Researcher: Which surface of the flagellar assembly factor FliW does this minibinder cover?

Modeller: A patch made mostly of loops, with some strand and helix, that mixes hydrophobic and polar side chains. Nothing here is measured, as every structure and outcome is a computed prediction.

Researcher: The target sequence is MKIQTKYHGEIEITNDEVINFFKGIPGFSDEDKFILLDLQENSLFQVLQSIKTKDLGFIVIDPYHVYSDYAFDLDDQTVENLEITSPEQVKVLAIVSVEDPFEKSTLNLQAPLVINQVNLCAKQYVTNDKNHFIKAPLQPLKQRSEE

The starting binder is LSKEILMLALEYLGAFLKIIKTTDPEEKKKYEEEYERLKKQVKAGEPEYMKEYKEYLKKNGQYIQ

Backbone model:
């Protein structure tokens, strides 16, 4: 099928690439179907692009690239709803808020996107850890290189 | 992941987004030149790490103990 995208123009995709968000994404409950697109060659960032809404695309990154100690547990309901049977099925992405200057950009560690890579079912999951900030810096301040 | 790789990735992203948002031809040309410079640096900076990280995510067991 052909879709319109925010950053990639018109592209052709197959149904086996479509990620299905269980009950949509909070704030966009009528948007339940997305595709994950590479934003640039060899970039850490991807775009979670709505298949029906051209201007709806979230810039995302694997939060472990930025915060290597980032961890959270999935509750039993989420494991059941996404049909997760082993941990290697799980992909985690955090939505990036791009700022100007871009060095001030942040990622949402409180509500990561959890994706089962086998069946492509997904959910935006809210963690219960108070240290998971909604606007966490993309550059960890506590591990700054002081040269 | 190293600070240098993260900063390079951010600059690379920022240049891409500025190209898309900018309507002034002179500013767009400036950002396009910066983008090409950063693309060369990213290409030199071990793009295979990104593929390995994606395969590593299949094991997301670090999230689900």
């Amino acid at each position: 099928m052909k879709i319109q995208t925010k950053y990639h123009g018109e592209i052709e995709i197959t149904n086996d690439e479509v990620i299905n968000f269980f009950k949509g994404i909070p704030g966009f409950s009528d948007e339940d179907k997305f595709i994950l697109l590479d934003l640039q060659e060899n970039s850490l960032f991807q775009v979670l692009q709505s298949i029906k809404t051209k201007d709806l695309g979230f810039i995302v990154i694997d939060p472990y690239h930025v915060y290597s100690d980032y961890a959270f547990d999935l509750d039993d309901q989420t494991v059941e709803n996404l049909e997760i049977t082993s941990p290697e099925q799980v992909k985690v992405l955090a939505i990036v808020s791009v700022e100007d200057p871009f060095e001030k950009s942040t990622l949402n560690l409180q509500a990561p996107l959890v994706i089962n890579q086998v069946n492509l079912c997904a959910k935006q999951y809210v963690t219960n850890d108070k240290n998971h900030f909604i606007k966490a810096p993309l550059q960890p301040l506590k591990q700054r290189s002081e040269e | 992941l190293s600070k240098e790789i993260l900063m390079l990735a951010l600059e690379y992203l920022g240049a891409f987004l500025k190209i898309i948002k900018t309507t002034d031809p002179e500013e767009k040309k400036k950002y396009e030149e910066e983008y090409e410079r950063l693309k060369k640096q990213v290409k030199a900076g071990e793009p295979e790490y990104m593929k390995e990280y994606k395969e590593y995510l299949k094991k997301n067991g670090q999230y689900i103990q």

Each round edits the incumbent, the best design so far. What happens with L6I, V42K and N60L?

Modeller: No real change is expected. The edits fall in the binder's first helix, second helix and tail loop, respectively. Neither version is placed reliably on the target, so there are no contacts to interpret.

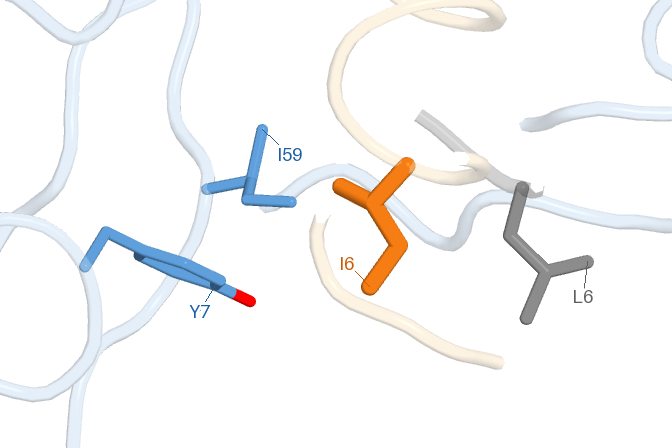
L6I near target Tyr7 and Ile59, with the old binder overlaid on the new pose; old side chains are gray, new ones orange and target residues blue. These views use one predicted model apiece and draw its polar contacts as dashes; only those that persist from model to model count as bonds in the text.

Researcher: What about F16V, Y53N and N60M?

Modeller: The prediction stays level. Trimming an aromatic ring from each helix and changing the tail leaves the binder's position just as uncertain, so the starting design remains the incumbent.

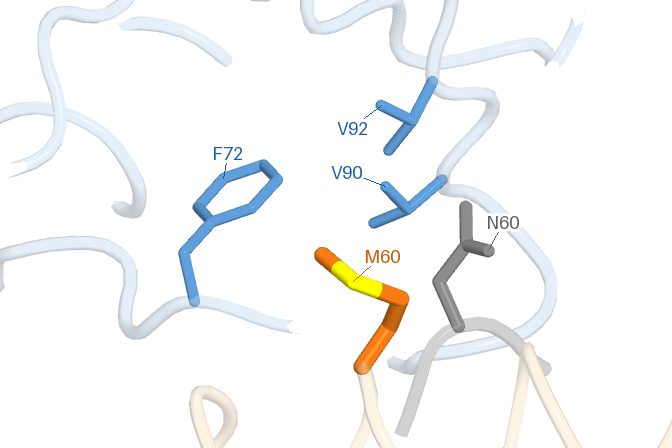
N60M near target Phe72, Val90 and Val92, with the old binder overlaid on the new pose.

Researcher: And E11K alone?

Modeller: It is expected to make little difference. Reversing this charge in the first helix still gives no dependable placement, and the edit is dropped.

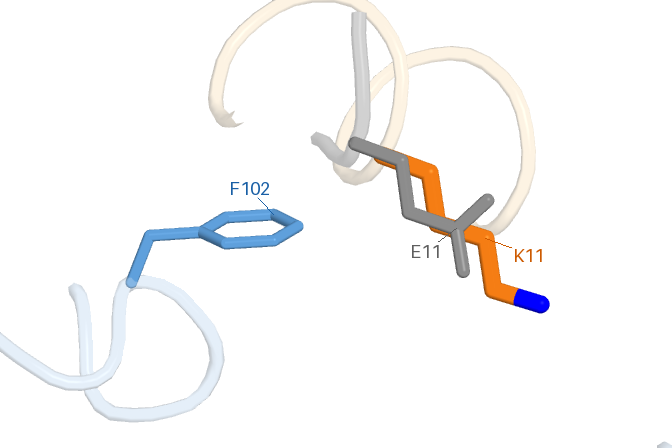
E11K near target Phe102.

Researcher: What does Y12E do, one position along?

Modeller: This is expected to help, and it becomes the incumbent. The binder now settles on the target, with Glu12 against target Gln40. That loop is polar, so a flexible carboxylate plausibly suits it better than a bulky ring.

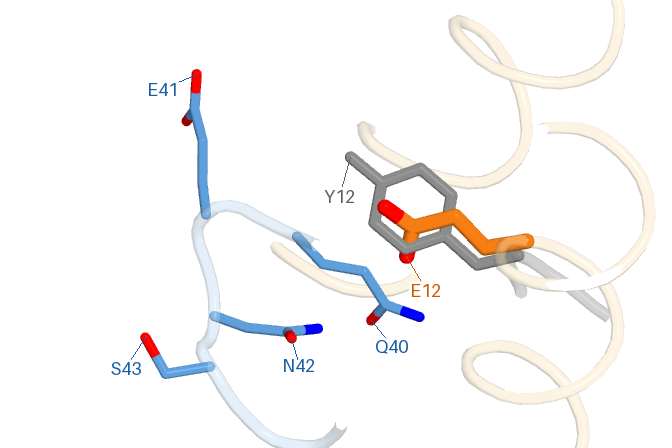
Y12E beside target Gln40, Glu41, Asn42 and Ser43.

Researcher: How about Y56H, in the second helix?

Modeller: The expected effect is neutral, so Tyr56 stays. Either ring lies against target Tyr64. Elsewhere, binder Tyr63 gains a hydrogen bond to target Asp62, while binder Lys43 loses a salt bridge to target Glu41, and such changes may offset each other.

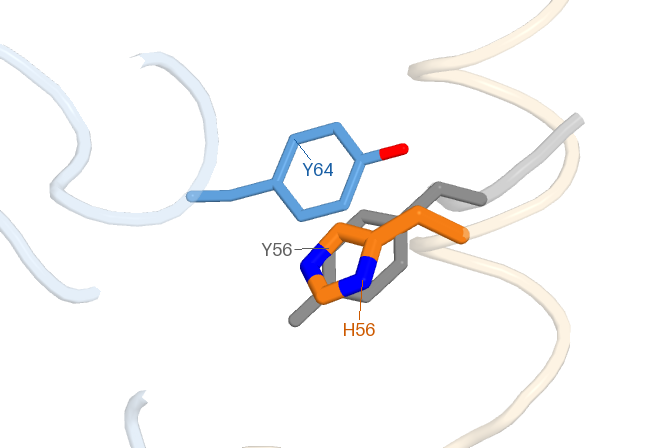
Y56H beside target Tyr64.

Researcher: What comes of E12L?

Modeller: It is expected to hurt. The contact with target Gln40 goes, and the whole placement becomes uncertain again. Leucine is near glutamate in size but cannot hydrogen bond through its side chain, which suggests that polarity matters here. Glu12 stays.

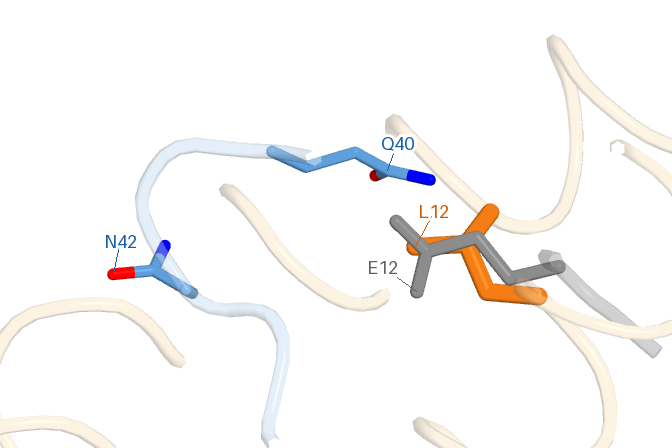
E12L near target Gln40 and Asn42.

Researcher: Next are K3Q, G14K and Q62R.

Modeller: Together they are expected to change little, and the incumbent stands. Gln3 rests against target Lys142, which Lys3 only grazes. Lys14 reaches target Phe102 and pairs with Glu103, and binder Arg62 turns a hydrogen bond with target Asp62 into a salt bridge. Against that, binder Leu17 leaves target Tyr7, and the tail loses touch with target Ala71 and Phe72.

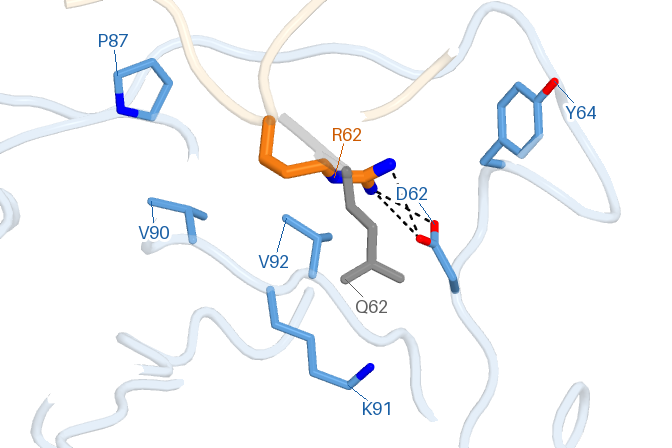
Q62R among target Asp62, Val90, Lys91 and Val92.

Researcher: What of L13F, E46S and Q62Y?

Modeller: That combination is expected to hurt, and is discarded. In the incumbent, Leu13 nestles among target Leu39, Phe45 and Ile59, Glu46 meets target Asn42, and Gln62 hydrogen bonds to target Asp62 and the Val92 backbone. The edited binder has no trustworthy placement, and no single edit can be blamed.

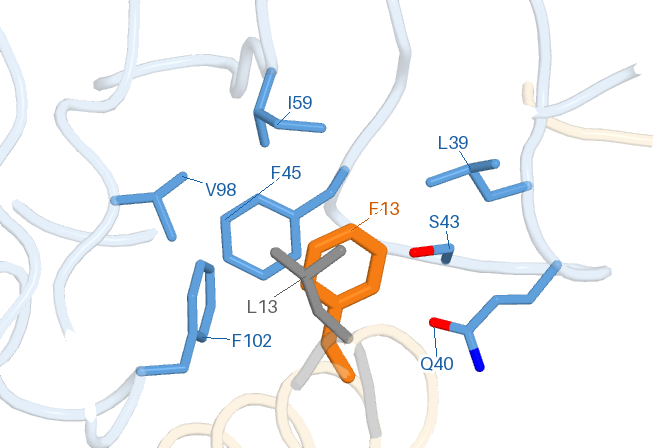
L13F near target Leu39, Phe45, Ile59 and Phe102.

Researcher: And L6V, Q62D and Y63L?

Modeller: These are expected to hurt too, leaving the placement unresolved, so none is kept. They shrink Leu6, which touches target Val66, and Tyr63, which covers target Phe72, Leu74 and Val90. They also put an acid where binder Gln62 meets target Asp62. Lost packing and charge repulsion are both plausible causes.

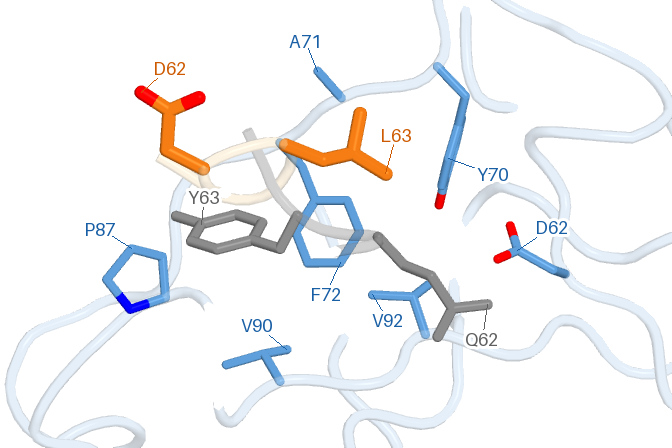
Y63L and Q62D near target Asp62, Phe72, Val90 and Val92.

Researcher: What does Q62R do by itself?

Modeller: Alone, it is expected to help, and it joins the incumbent. Binder Arg62 forms a salt bridge with target Asp62 and stays against target Val92. The tail rearranges: Gly61 makes a backbone hydrogen bond with target Glu88, and Tyr63 moves there from target Phe72, Leu74 and Val90. Charge pairing may explain the gain, though the rearrangement could contribute.

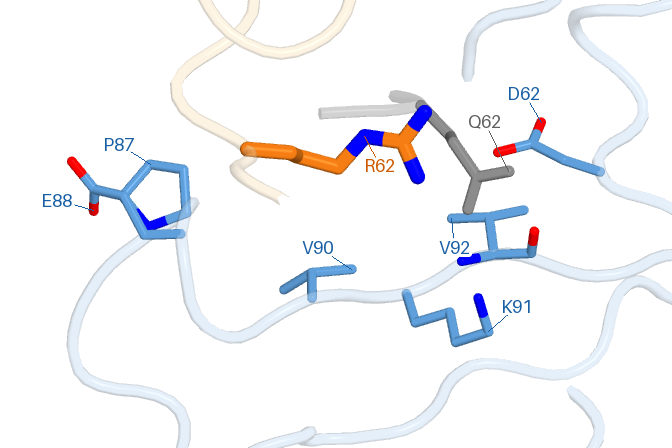
Q62R near target Asp62, Glu88 and Val92, with the old binder overlaid on the new pose.

Researcher: How do L1Y, F16L and G61L fare?

Modeller: They are expected to hurt, and are not carried forward. The binder shifts, and Tyr1 loses the hold Leu1 has on target Leu44 and His65. Leu16 keeps target Leu39 but misses Tyr7, which the phenylalanine reaches. Leu61 gives up the backbone bond to target Glu88, perhaps because the tail needs glycine's flexibility there.

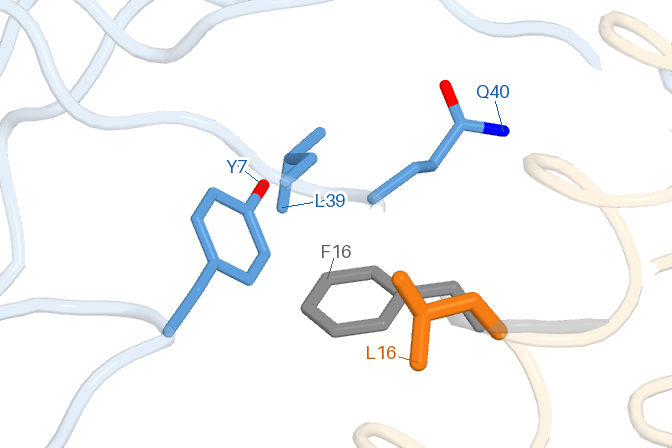
F16L near target Tyr7, Leu39 and Gln40.

Researcher: Now I5F, A9S and G14K, all in the first helix?

Modeller: This set is expected to help, giving a new incumbent. Phe5 and Ser9 both settle against target Leu44, where Ile5 has no lasting contact and Ala9 only a glancing one. Lys14 lies along target Phe102 and forms a salt bridge with Glu103, which glycine cannot do. The binder also shifts, bringing Leu13 to target Phe102 and Tyr49 into a hydrogen bond with target His65. The credit belongs to the group.

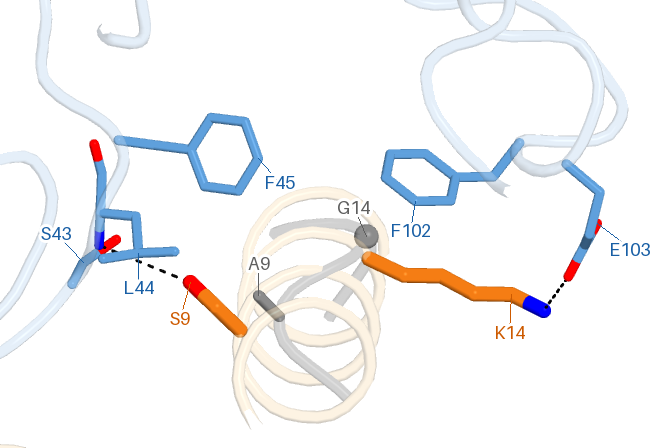
A9S and G14K near target Leu44, Phe45, Phe102 and Glu103.

Researcher: What follows from I20K, Y35N and V42I?

Modeller: They are expected to help, and all are kept. Lys20 retains the contact Ile20 makes with target Tyr7 and adds a hydrogen bond to its backbone. In the second helix, Asn35 hydrogen bonds to target Gln40, where Tyr35 simply leans on it, and Ile42 meets target Asn42 as valine does. Binder Glu12 also gains a hydrogen bond to target Ser43. Better polar pairing around the rim is a likely explanation.

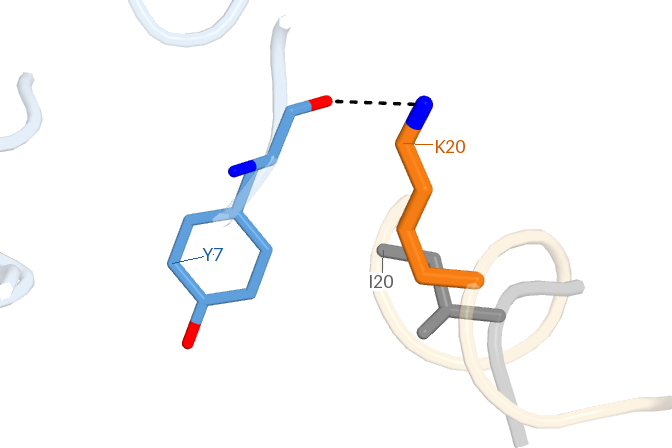
I20K beside target Tyr7.

Researcher: What about L6A, F16W and L17V?

Modeller: The set is expected to hurt, so the incumbent holds. Ala6 largely gives up Leu6's contact with target His65 and Val66. Val17 loses target Tyr7 and Ile59, though it gains Phe102. Trp16 keeps the same partners as Phe16, but binder Leu13 pulls away from target Leu39 and Ile59. The shorter side chains probably leave the hydrophobic patch less well filled.

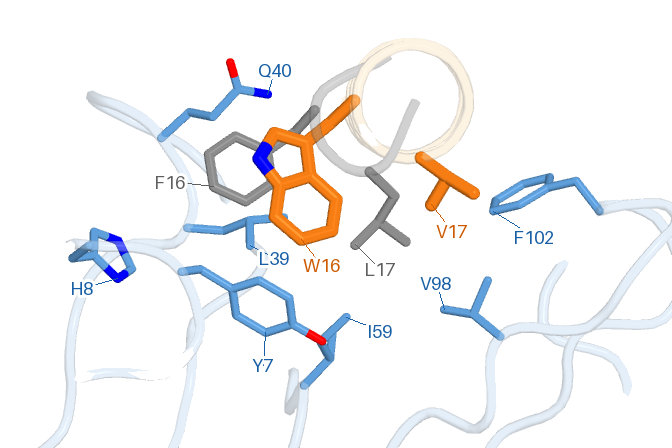
F16W and L17V near target Tyr7, Leu39, Ile59 and Val98.

Researcher: And L1F, L10W and F16A?

Modeller: Here the edits are expected to hurt badly, and are dropped. Phe1 touches target Tyr64 just as Leu1 does. Trp10 keeps target Phe45, Phe102 and Leu138 but loses Gln139, while Ala16 loses target Tyr7 and Gln40, retaining only Leu39. Removing the ring at 16 may leave a gap, and tryptophan may crowd position 10, but these effects are not separated.

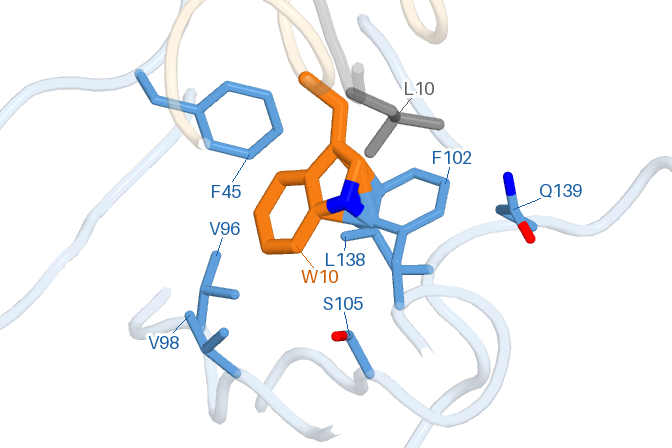
L10W among target Phe45, Phe102, Leu138 and Gln139.

Researcher: Then L10F, E11F and R62K?

Modeller: These are expected to hurt, and none is adopted. Phe10 loses the contact Leu10 makes with target Phe102. Position 11 has no stable partner either way, so its new ring probably sits exposed. Binder Arg62 by now rests on target Ala71, without its earlier salt bridge, and Lys62 only skims that loop.

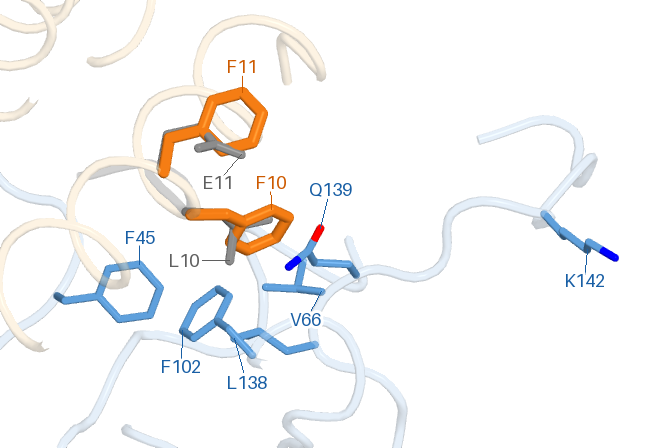
L10F and E11F near target Phe45, Phe102, Leu138 and Gln139.

Researcher: What do E12Y, L13F and Y56H do?

Modeller: They are expected to hurt, and the incumbent is unchanged. Tyr12 hydrogen bonds to target Gln40 through its own backbone and to the target Glu41 backbone, but loses glutamate's bond to target Ser43. Phe13 adds target Val98, yet binder Leu17 loses target Tyr7 and Ile59, as though the larger ring displaces it. His56 adds a hydrogen bond to target Tyr64, although that edit alone looks neutral in its earlier round.

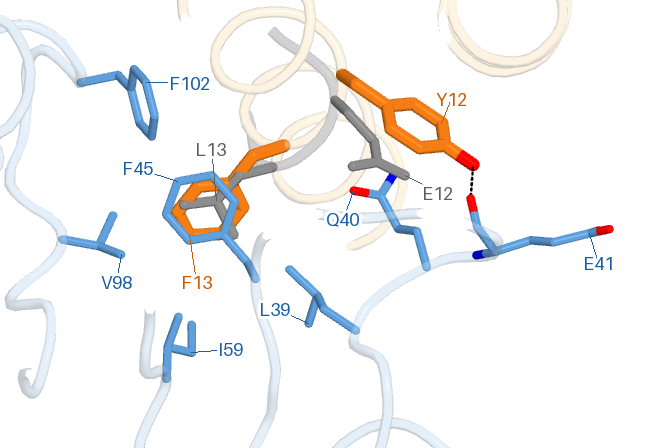
L13F and E12Y near target Leu39, Gln40, Phe45 and Ile59.

Researcher: And K3R, E12M and N60G?

Modeller: This group is expected to hurt a great deal, and is discarded. Arg3 trades target Leu141 for Gln143, and Gly60 merely brushes target Pro87 and Glu88, where Asn60 has no firm contact. Met12 stays against target Gln40 and Ser43, but only a hydrogen bond from its backbone to Gln40 remains. That fits a need for glutamate's polar tip, though the contacts do not fully explain so large a drop.

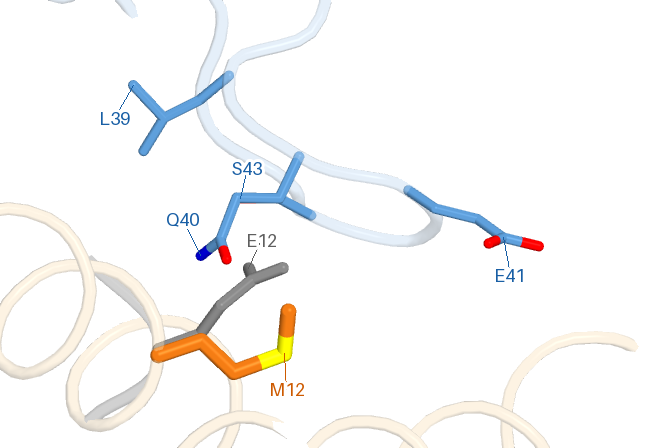
E12M near target Leu39, Gln40, Glu41 and Ser43.

Researcher: Which design comes out best overall?

Modeller: The one carrying I5F, A9S, Y12E, G14K, I20K, Y35N, V42I and Q62R. It is predicted to be far better than the start, with a confidently modelled interface. Its sequence is LSKEFLMLSLEELKAFLKIKKTTDPEEKKKYEEENERLKKQIKAGEPEYMKEYKEYLKKNGRYIQ

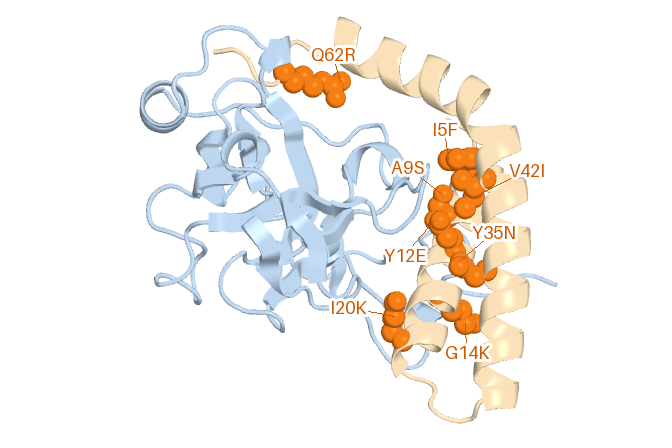
The whole final complex, with the target pale blue, the binder pale orange and side chains that differ from the start as orange spheres.

Researcher: So what does this target want from a binder?

Modeller: The predictions favor a helix with a well-fitted hydrophobic face. Binder Leu10, Leu13, Phe16 and Leu17 cover target Tyr7, Leu39, Phe45, Ile59, Val98, Phe102 and Leu138. Binder Phe5, Leu6 and Ser9 extend that cover to target Leu44, His65 and Val66.

Around the edge, they favor polar partners: binder Glu12 for target Gln40 and Ser43, Asn35 for target Gln40, Lys14 for target Glu103, and Lys20 for the target Tyr7 backbone. Binder Tyr49, Tyr53 and Tyr56 line the target stretch from Asp62 to His65. In the tail, Tyr63 covers target Phe72, Val90 and Val92, and arginine is favored at 62, though its partner varies.

They argue against leucine, methionine or tyrosine at binder position 12, aromatic rings at 10 and 13, and smaller side chains at 6, 16 and 17. Only the preferences at 12 and 62 rest on single edits, so the rest is more tentative.